# Minibinder variants against a bacterial Clan AA aspartic protease

Target, a bacterial Clan AA aspartic protease: MIQGVVSPDGVPTIQVQVANQEWAATIDTGFNGDLELPEALRTSLNIRDTFGLVKFALAGGQTIEEYVYIVDFPFDGRLVEAAVTFVSDNQILIGTRLLQDYWLQINFVTRTVALERVAAVS

Starting minibinder: MTTEERFNSLLQYAYDLAQELLDDGIITQEQYDAFVDPADDSEGDYEKKKDSGEAKKVDVAFFILENLIRRLEGLKAAAQ

The two are predicted to dock like this:
Amino acid sequence: MIQGVVSPDGVPTIQVQVANQEWAATIDTGFNGDLELPEALRTSLNIRDTFGLVKFALAGGQTIEEYVYIVDFPFDGRLVEAAVTFVSDNQILIGTRLLQDYWLQINFVTRTVALERVAAVS
Amino acid sequence: MTTEERFNSLLQYAYDLAQELLDDGIITQEQYDAFVDPADDSEGDYEKKKDSGEAKKVDVAFFILENLIRRLEGLKAAAQ
Repeated sequence: MIQGVVSPDGVPTIQVQVANQEWAATIDTGFNGDLELPEALRTSLNIRDTFGLVKFALAGGQTIEEYVYIVDFPFDGRLVEAAVTFVSDNQILIGTRLLQDYWLQINFVTRTVALERVAAVS
Repeated sequence: MTTEERFNSLLQYAYDLAQELLDDGIITQEQYDAFVDPADDSEGDYEKKKDSGEAKKVDVAFFILENLIRRLEGLKAAAQ
């Protein structure tokens, strides 16, 4: 189980470990990938593999090209394979693809976040 | 439904949805061509990776295709 908070600006966050340090990461239910990390952290990571250059569709009807990397990411006491894009801003973003086995609970009144792993079913 | 059947079903849905949006005048031909590129790329990636034993790379192919579908559905919803 992971516990987090809704930030003062209304964003659900949890703490994650990147490069042996704790970071606030945003849970973004509108992002269907695994993980976005700041470009500044790329050199601090041991990237195990690369998927390659990918074209992504954007909400406005445009496309962009980005490299996708595969990293071993500590998450909920496990090391998981995550597909990562590195971005110019400072946010760590967790997508719904990383959360497929989880109950996500966000309480905006108490400002609490909980992630609870559900027994594995496909 | 097998993984391959699921992938092919999503791929066909993406192409059909992009064509529907074009036919309805919601997107331009230029936008349609730009959206077909990610679908073509995801198909190529799936075919290269499906027998490789690299399960996460297969998952990335699904992610690309599902991202495209989400954007197309968003455009359709906004037009209604």

All structures and binding outcomes here were computed, and none was measured by experiment.

## 1. N67F

The first candidate carried N67F in binder helix 3, and its predicted binding was far weaker than that of the starting design. N67 had donated a hydrogen bond to the backbone of target A57. With phenylalanine there, the binder could not be placed reliably on the target. A large ring unable to make that bond was probably a poor substitute for the small amide. The starting design was retained.

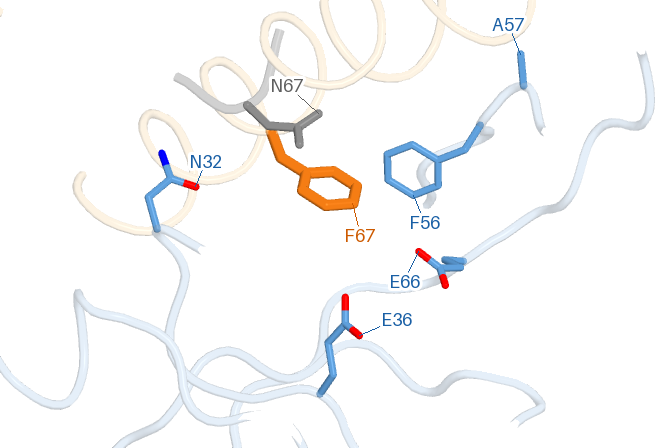
Binder edit N67F, with the old side chain in gray, the new one in orange, and target N32, E36, F56, A57 and E66 in blue. Throughout, dashed lines are the polar contacts of just the one model drawn; the text goes by what most predictions agree on, which may be fewer bonds.

## 2. K56R

With K56R in helix 3, the modelled interface deteriorated sharply. Binder K56 had formed a salt bridge with target D34 while lying against target I70, E81, A82 and A83. Arginine preserved the charge but gave no dependable binding arrangement. Charge alone was therefore not enough, perhaps because the broad guanidinium group did not fit where the slimmer lysine had. The edit was dropped.

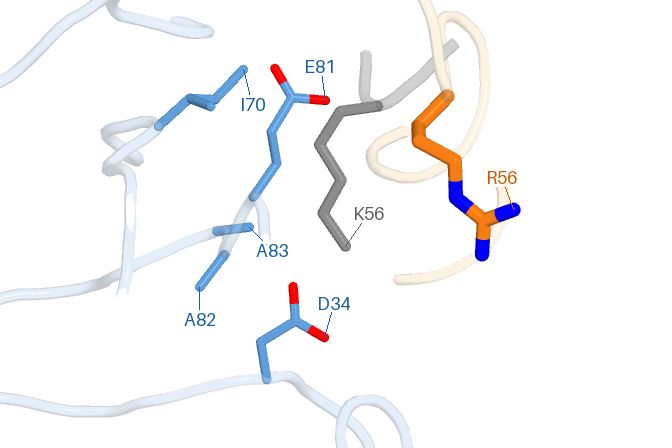
K56R laid onto the earlier design's pose, with target D34, I70, E81, A82 and A83.

## 3. K56E

Predicted affinity fell steeply when the same binder position was changed by K56E. The model again failed to settle on a complex, so there were no new contacts to interpret. In the original arrangement, glutamate would have replaced the salt bridge to target D34 with a like-charge pairing, close to the acidic target E81 as well. The binder kept its lysine.

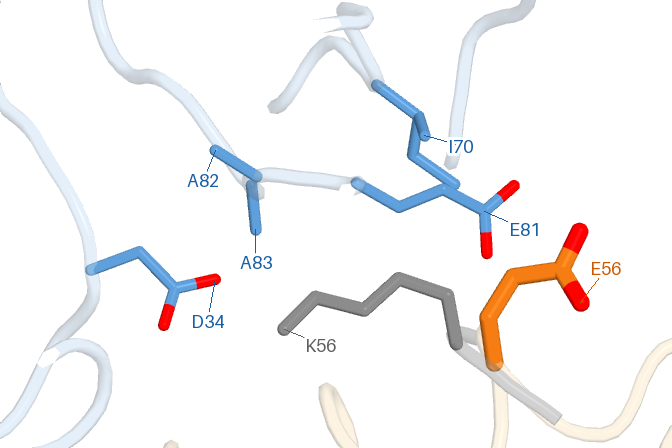
K56E superimposed on the earlier design's pose, beside target D34, I70, E81, A82 and A83.

## 4. E54M

E54M, in the binder loop before helix 3, left predicted binding about the same. E54 had sat near another negative charge, target D49. Methionine removed that pairing but only grazed target D49, I70 and E81, while binder K49 came to rest against target F51. Any repulsion from the glutamate seemed to have cost little, and the edit was not carried forward.

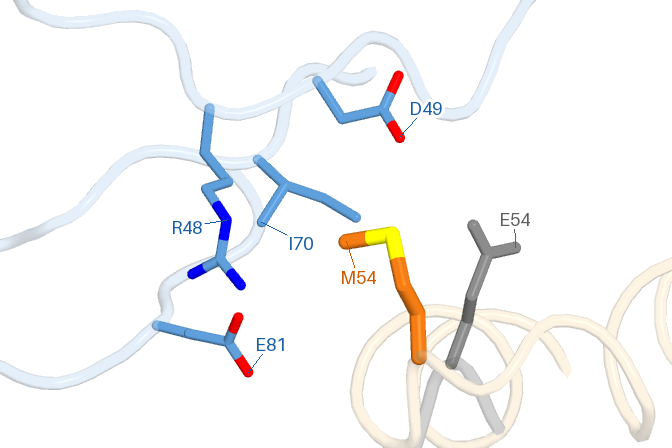
The loop edit E54M with target R48, D49, I70 and E81.

## 5. D37Y

The helix 2 edit D37Y was expected neither to help nor to hurt. Binder D37 had made a salt bridge with target K55, whereas tyrosine only brushed that lysine. Binder K49 again picked up contact with target F51. The salt bridge appeared dispensable, although the new contact could have masked a loss. The starting design remained the best design so far.

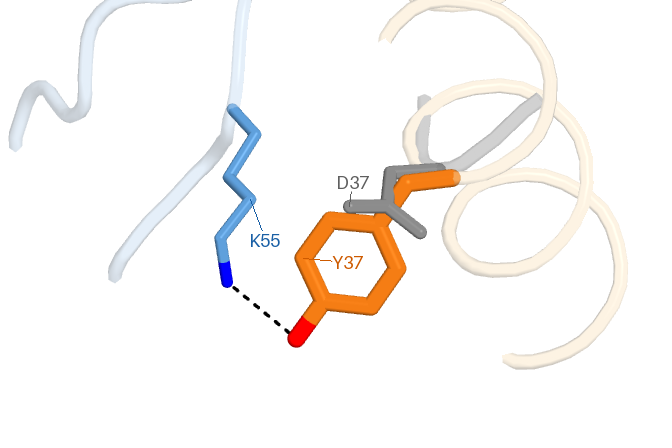
D37Y next to target K55.

## 6. P38Y

Predicted binding was weaker with P38Y in helix 2. The compact binder proline had rested against target K55 and T63, and the tyrosine candidate had no trustworthy placement on the target. A long, rigid aromatic side chain may have been hard to accommodate against these target strands, though no contacts were available to confirm this. The edit was set aside.

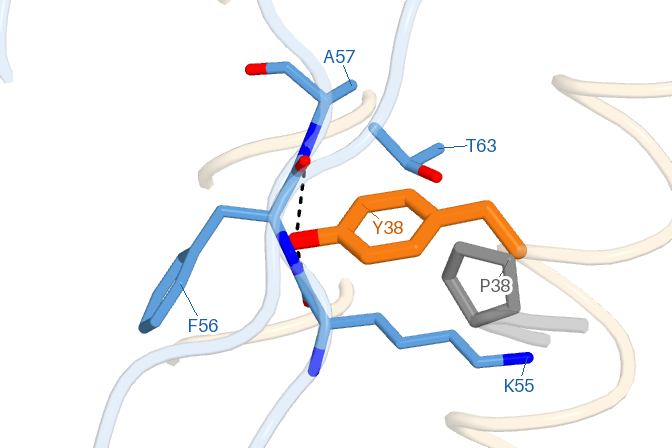
P38Y shown with target K55, F56, A57 and T63.

## 7. D45V

D45V, further along helix 2, made no appreciable difference to predicted affinity. Both aspartate and valine lay against target F51. Elsewhere, binder D41 gained a hydrogen bond to the backbone of target K55, but binder F63 lost contact with target R97 and binder I64 with target F51. These gains and losses may have cancelled out, and D45 was kept.

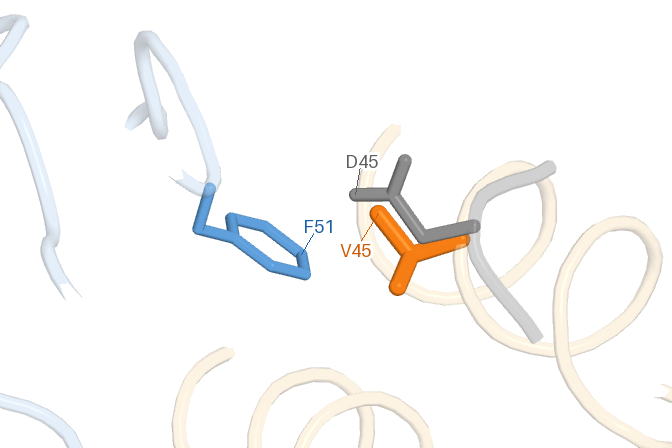
D45V beside target F51.

## 8. F63W

The modelled interface improved with F63W in helix 3. Binder F63 had touched target N32, G33, F56 and R97. Tryptophan kept those neighbours, reached target F31, V68 and A83, and formed a hydrogen bond with target N32. A backbone hydrogen bond also appeared between binder D59 and target R97.

The larger indole ring probably filled this partly hydrophobic site more completely, and its NH offered a hydrogen-bond donor that phenylalanine lacks. This candidate became the best design so far.

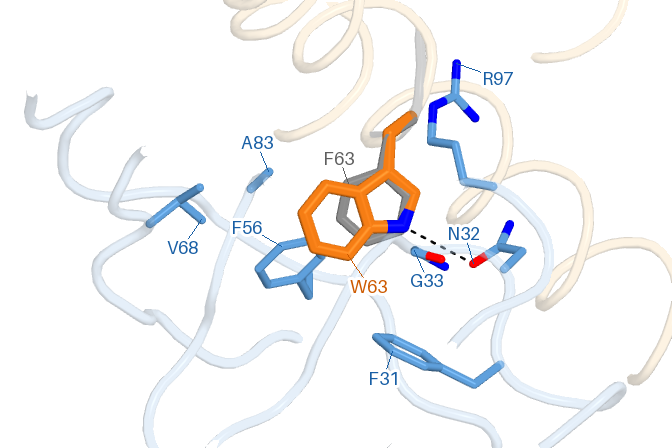
F63W among target F31, N32, G33, F56, V68, A83 and R97.

## 9. R70Q

Adding R70Q to helix 3 of the F63W design was expected to hurt binding. Binder R70 had hydrogen-bonded to the backbone of target G30 and lain against target N32, whereas glutamine only skimmed N32. The binder also shifted. Its F35 left target A57 and G61, while its A34, P38 and V60 met target K55, L53 and I70, respectively. Arginine's longer reach may have helped hold the binder in register with the target loop, and R70 was retained.

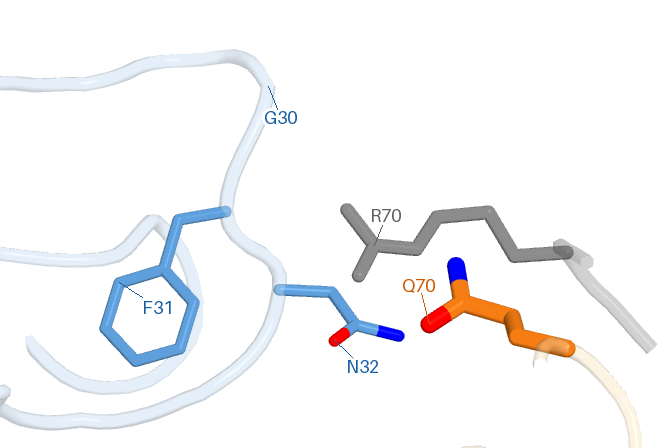
R70Q with target G30, F31 and N32.

## 10. R71F

Predicted affinity fell with R71F, at the next position in helix 3. Like arginine, phenylalanine lay along target A57, L58 and A59, but it could not reproduce the hydrogen bond to the A57 backbone. Binder N67 also lost its bond to that backbone and turned to target N32, and binder W63 lost contact with target F31 and A83. Nonpolar contact alone seemed insufficient along this strand. The edit was discarded.

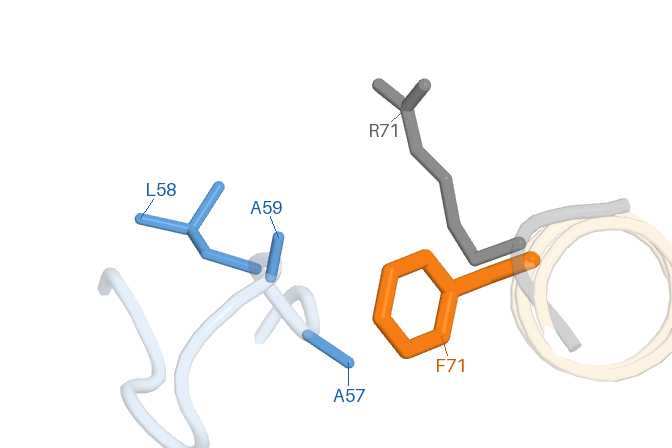
R71F alongside target A57, L58 and A59.

## 11. E66K

The charge reversal E66K in helix 3 made predicted binding much weaker. Binder E66 had formed a salt bridge with target R97, but lysine made only glancing contact with target N32. Among other rearrangements, binder W63 gained a hydrogen bond to the backbone of target N32 and withdrew from target V68 and A83. The likeliest cause of the drop was the replacement of R97's acidic partner with a positive charge. The F63W design stayed the best design so far.

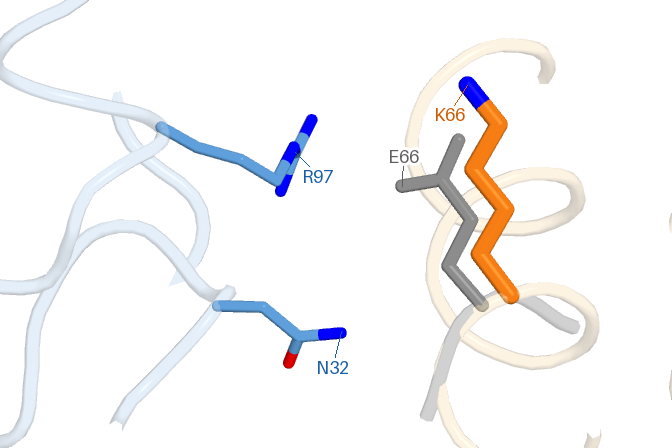
Binder edit E66K with target N32 and R97.

## 12. K49F

Predicted affinity rose with K49F in helix 2. In the best design so far, binder K49 had made no consistent contact with the target, whereas phenylalanine settled against target F51. An aromatic ring plausibly gave that hydrophobic side chain a better partner than a flexible, charged lysine had. The edit was carried forward, giving K49F+F63W.

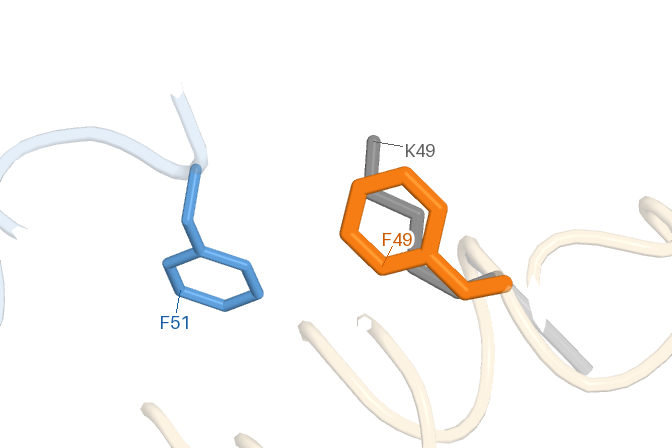
Binder edit K49F next to target F51.

## 13. K57A

The modelled interface deteriorated when K57A was added in helix 3. Binder K57 had both formed a salt bridge with target D49 and leaned on target F51. Alanine preserved contact with F51 but could not pair with the aspartate, which suggested that the charged end of the lysine mattered. K57 stayed in place.

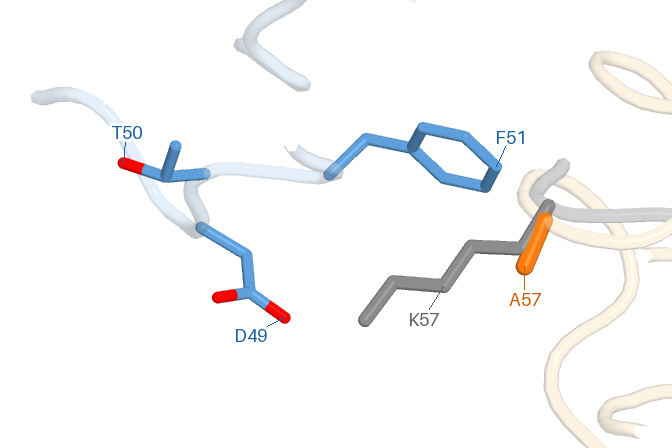
K57A shown with target D49, T50 and F51.

## 14. R71Q

R71Q in helix 3 gave stronger predicted binding. Arginine had hydrogen-bonded to the backbone of target A57. Glutamine bonded to the backbone of target A59 instead, while staying against A57 and L58. Elsewhere, binder Q31 gained a hydrogen bond to the backbone of target G60, binder N67 met target F56, and binder L68 met target A57.

Unlike the phenylalanine tried here, glutamine kept a polar link to the strand, and being shorter than arginine it may have let its neighbours approach. K49F+F63W+R71Q became the best design so far.

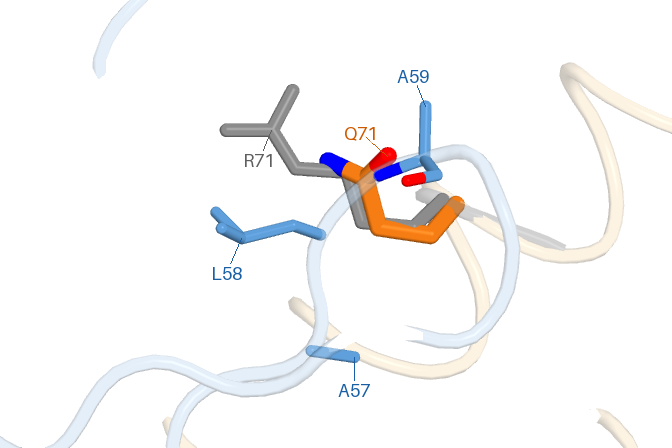
R71Q beside target A57, L58 and A59.

## 15. D59A

The helix 3 edit D59A was expected to hurt. Binder D59 had sat near the like charge of target D34 while forming a salt bridge with target R97. Alanine removed both interactions and scarcely reached R97. The attraction to the arginine had apparently outweighed any repulsion from D34, and the aspartate was retained.

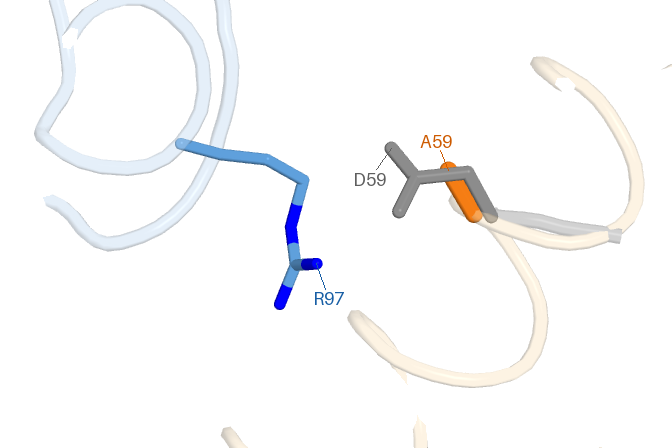
D59A with target R97.

## 16. V60L

A large fall in predicted affinity followed V60L in helix 3. Binder V60 had touched target F51, and leucine extended to target I70 and A83 as well. However, binder W63 lost contact with target F31 and A83, and binder K57 lost a hydrogen bond to the backbone of target T50, although each gained a different contact. The larger side chain may have crowded these neighbours, but the contacts did not fully explain the size of the fall. The edit was rejected.

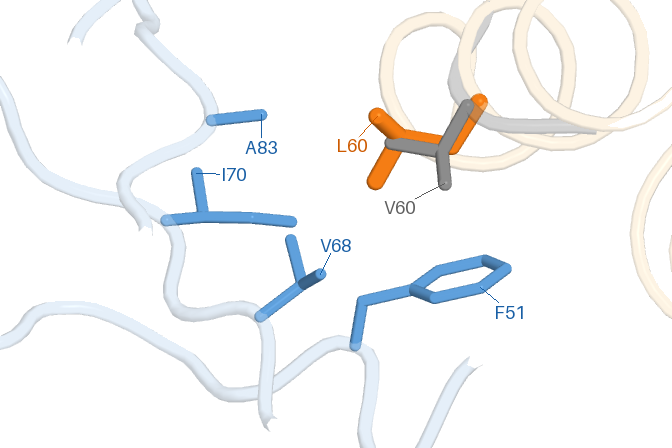
V60L among target F51, V68, I70 and A83.

## 17. P38I

With P38I in helix 2, the modelled interface improved. In the best design so far, binder P38 had touched only target T63, whereas isoleucine lay across target K55, F56, A57 and T63. Binder F35 gained contact with target T63 and binder K57 with target I70, and the hydrogen bond from binder Q31 moved from the backbone of target G60 to that of G61. Binder D37 lost its salt bridge with target K55, and binder N67 lost contact with target F56.

Given the earlier tyrosine result, this site seemed to suit a branched, medium-sized hydrophobic side chain more than sheer bulk. The edit was carried forward.

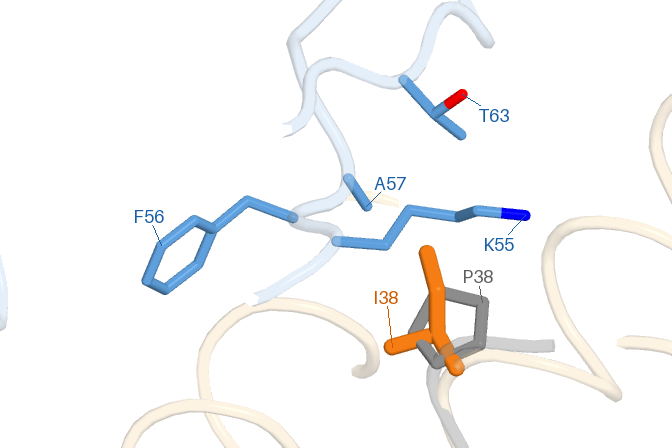
P38I with target K55, F56, A57 and T63.

## 18. Q71E

Predicted binding was essentially unchanged by Q71E in helix 3. Like glutamine, glutamate lay against target A57 and L58 and was modelled with a hydrogen bond to the backbone of target A59. The two side chains are similar in shape and can both accept hydrogen bonds, which appeared to matter more here than charge. Q71 was kept.

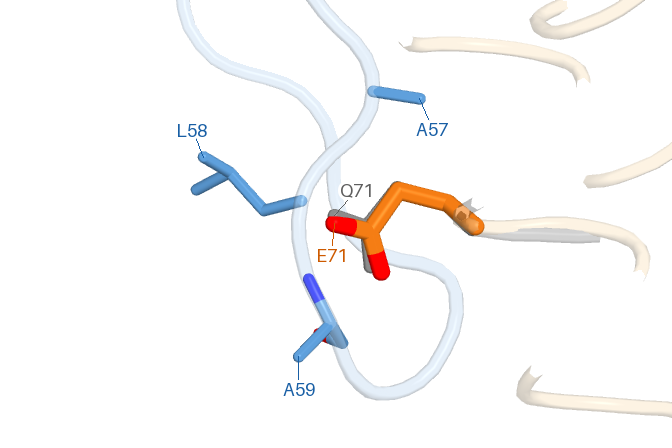
Q71E alongside target A57, L58 and A59.

## The resulting design

The best design overall was candidate 17, which carried P38I+K49F+F63W+R71Q. Its predicted binding was far stronger than that of the starting design, and its interface was modelled with confidence.

Final sequence: MTTEERFNSLLQYAYDLAQELLDDGIITQEQYDAFVDIADDSEGDYEKFKDSGEAKKVDVAFWILENLIRQLEGLKAAAQ

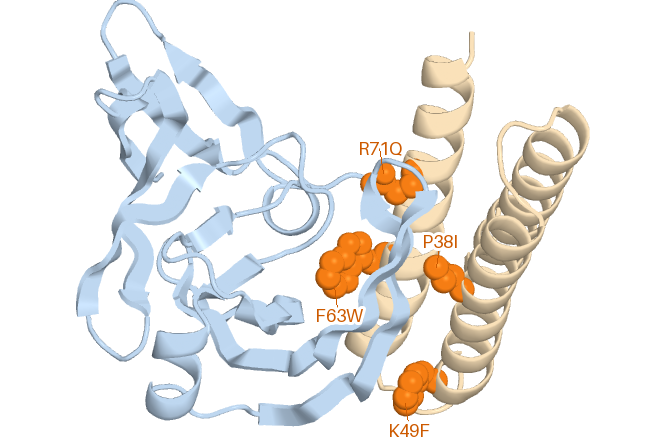
The whole final complex, with the target in pale blue, the binder in pale orange, and the side chains that differ from the start as orange spheres.

## What this target wants from a binder

The predictions favored an interface carried by binder helix 3 and supported by helix 2, with hydrophobic side chains sized to each site. Binder W63 occupied the site lined by target F31, N32, G33, F56, V68, A83 and R97. Binder F49 and the small V60 met target F51, and binder I38 covered target K55 to A57 and T63. Extra bulk was not generally rewarded: tyrosine at binder position 38 weakened predicted binding, and leucine at 60 did so severely.

Along the target backbone, the predictions favored side chains able to form hydrogen bonds. Binder N67 served target A57, the long R70 reached target G30, and either glutamine or glutamate at binder position 71 served target A59. Phenylalanine was disfavored at 71 and strongly so at 67.

The favored charge pattern placed binder K56 against target D34, binder K57 against target D49, and binder D59 and E66 against target R97. On these predictions, the changes to avoid were trimming K57 or D59 to alanine, reversing the charge of K56 or E66, and even exchanging K56 for arginine. Binder positions 37, 45 and 54 looked more permissive, though each was tested with only one replacement.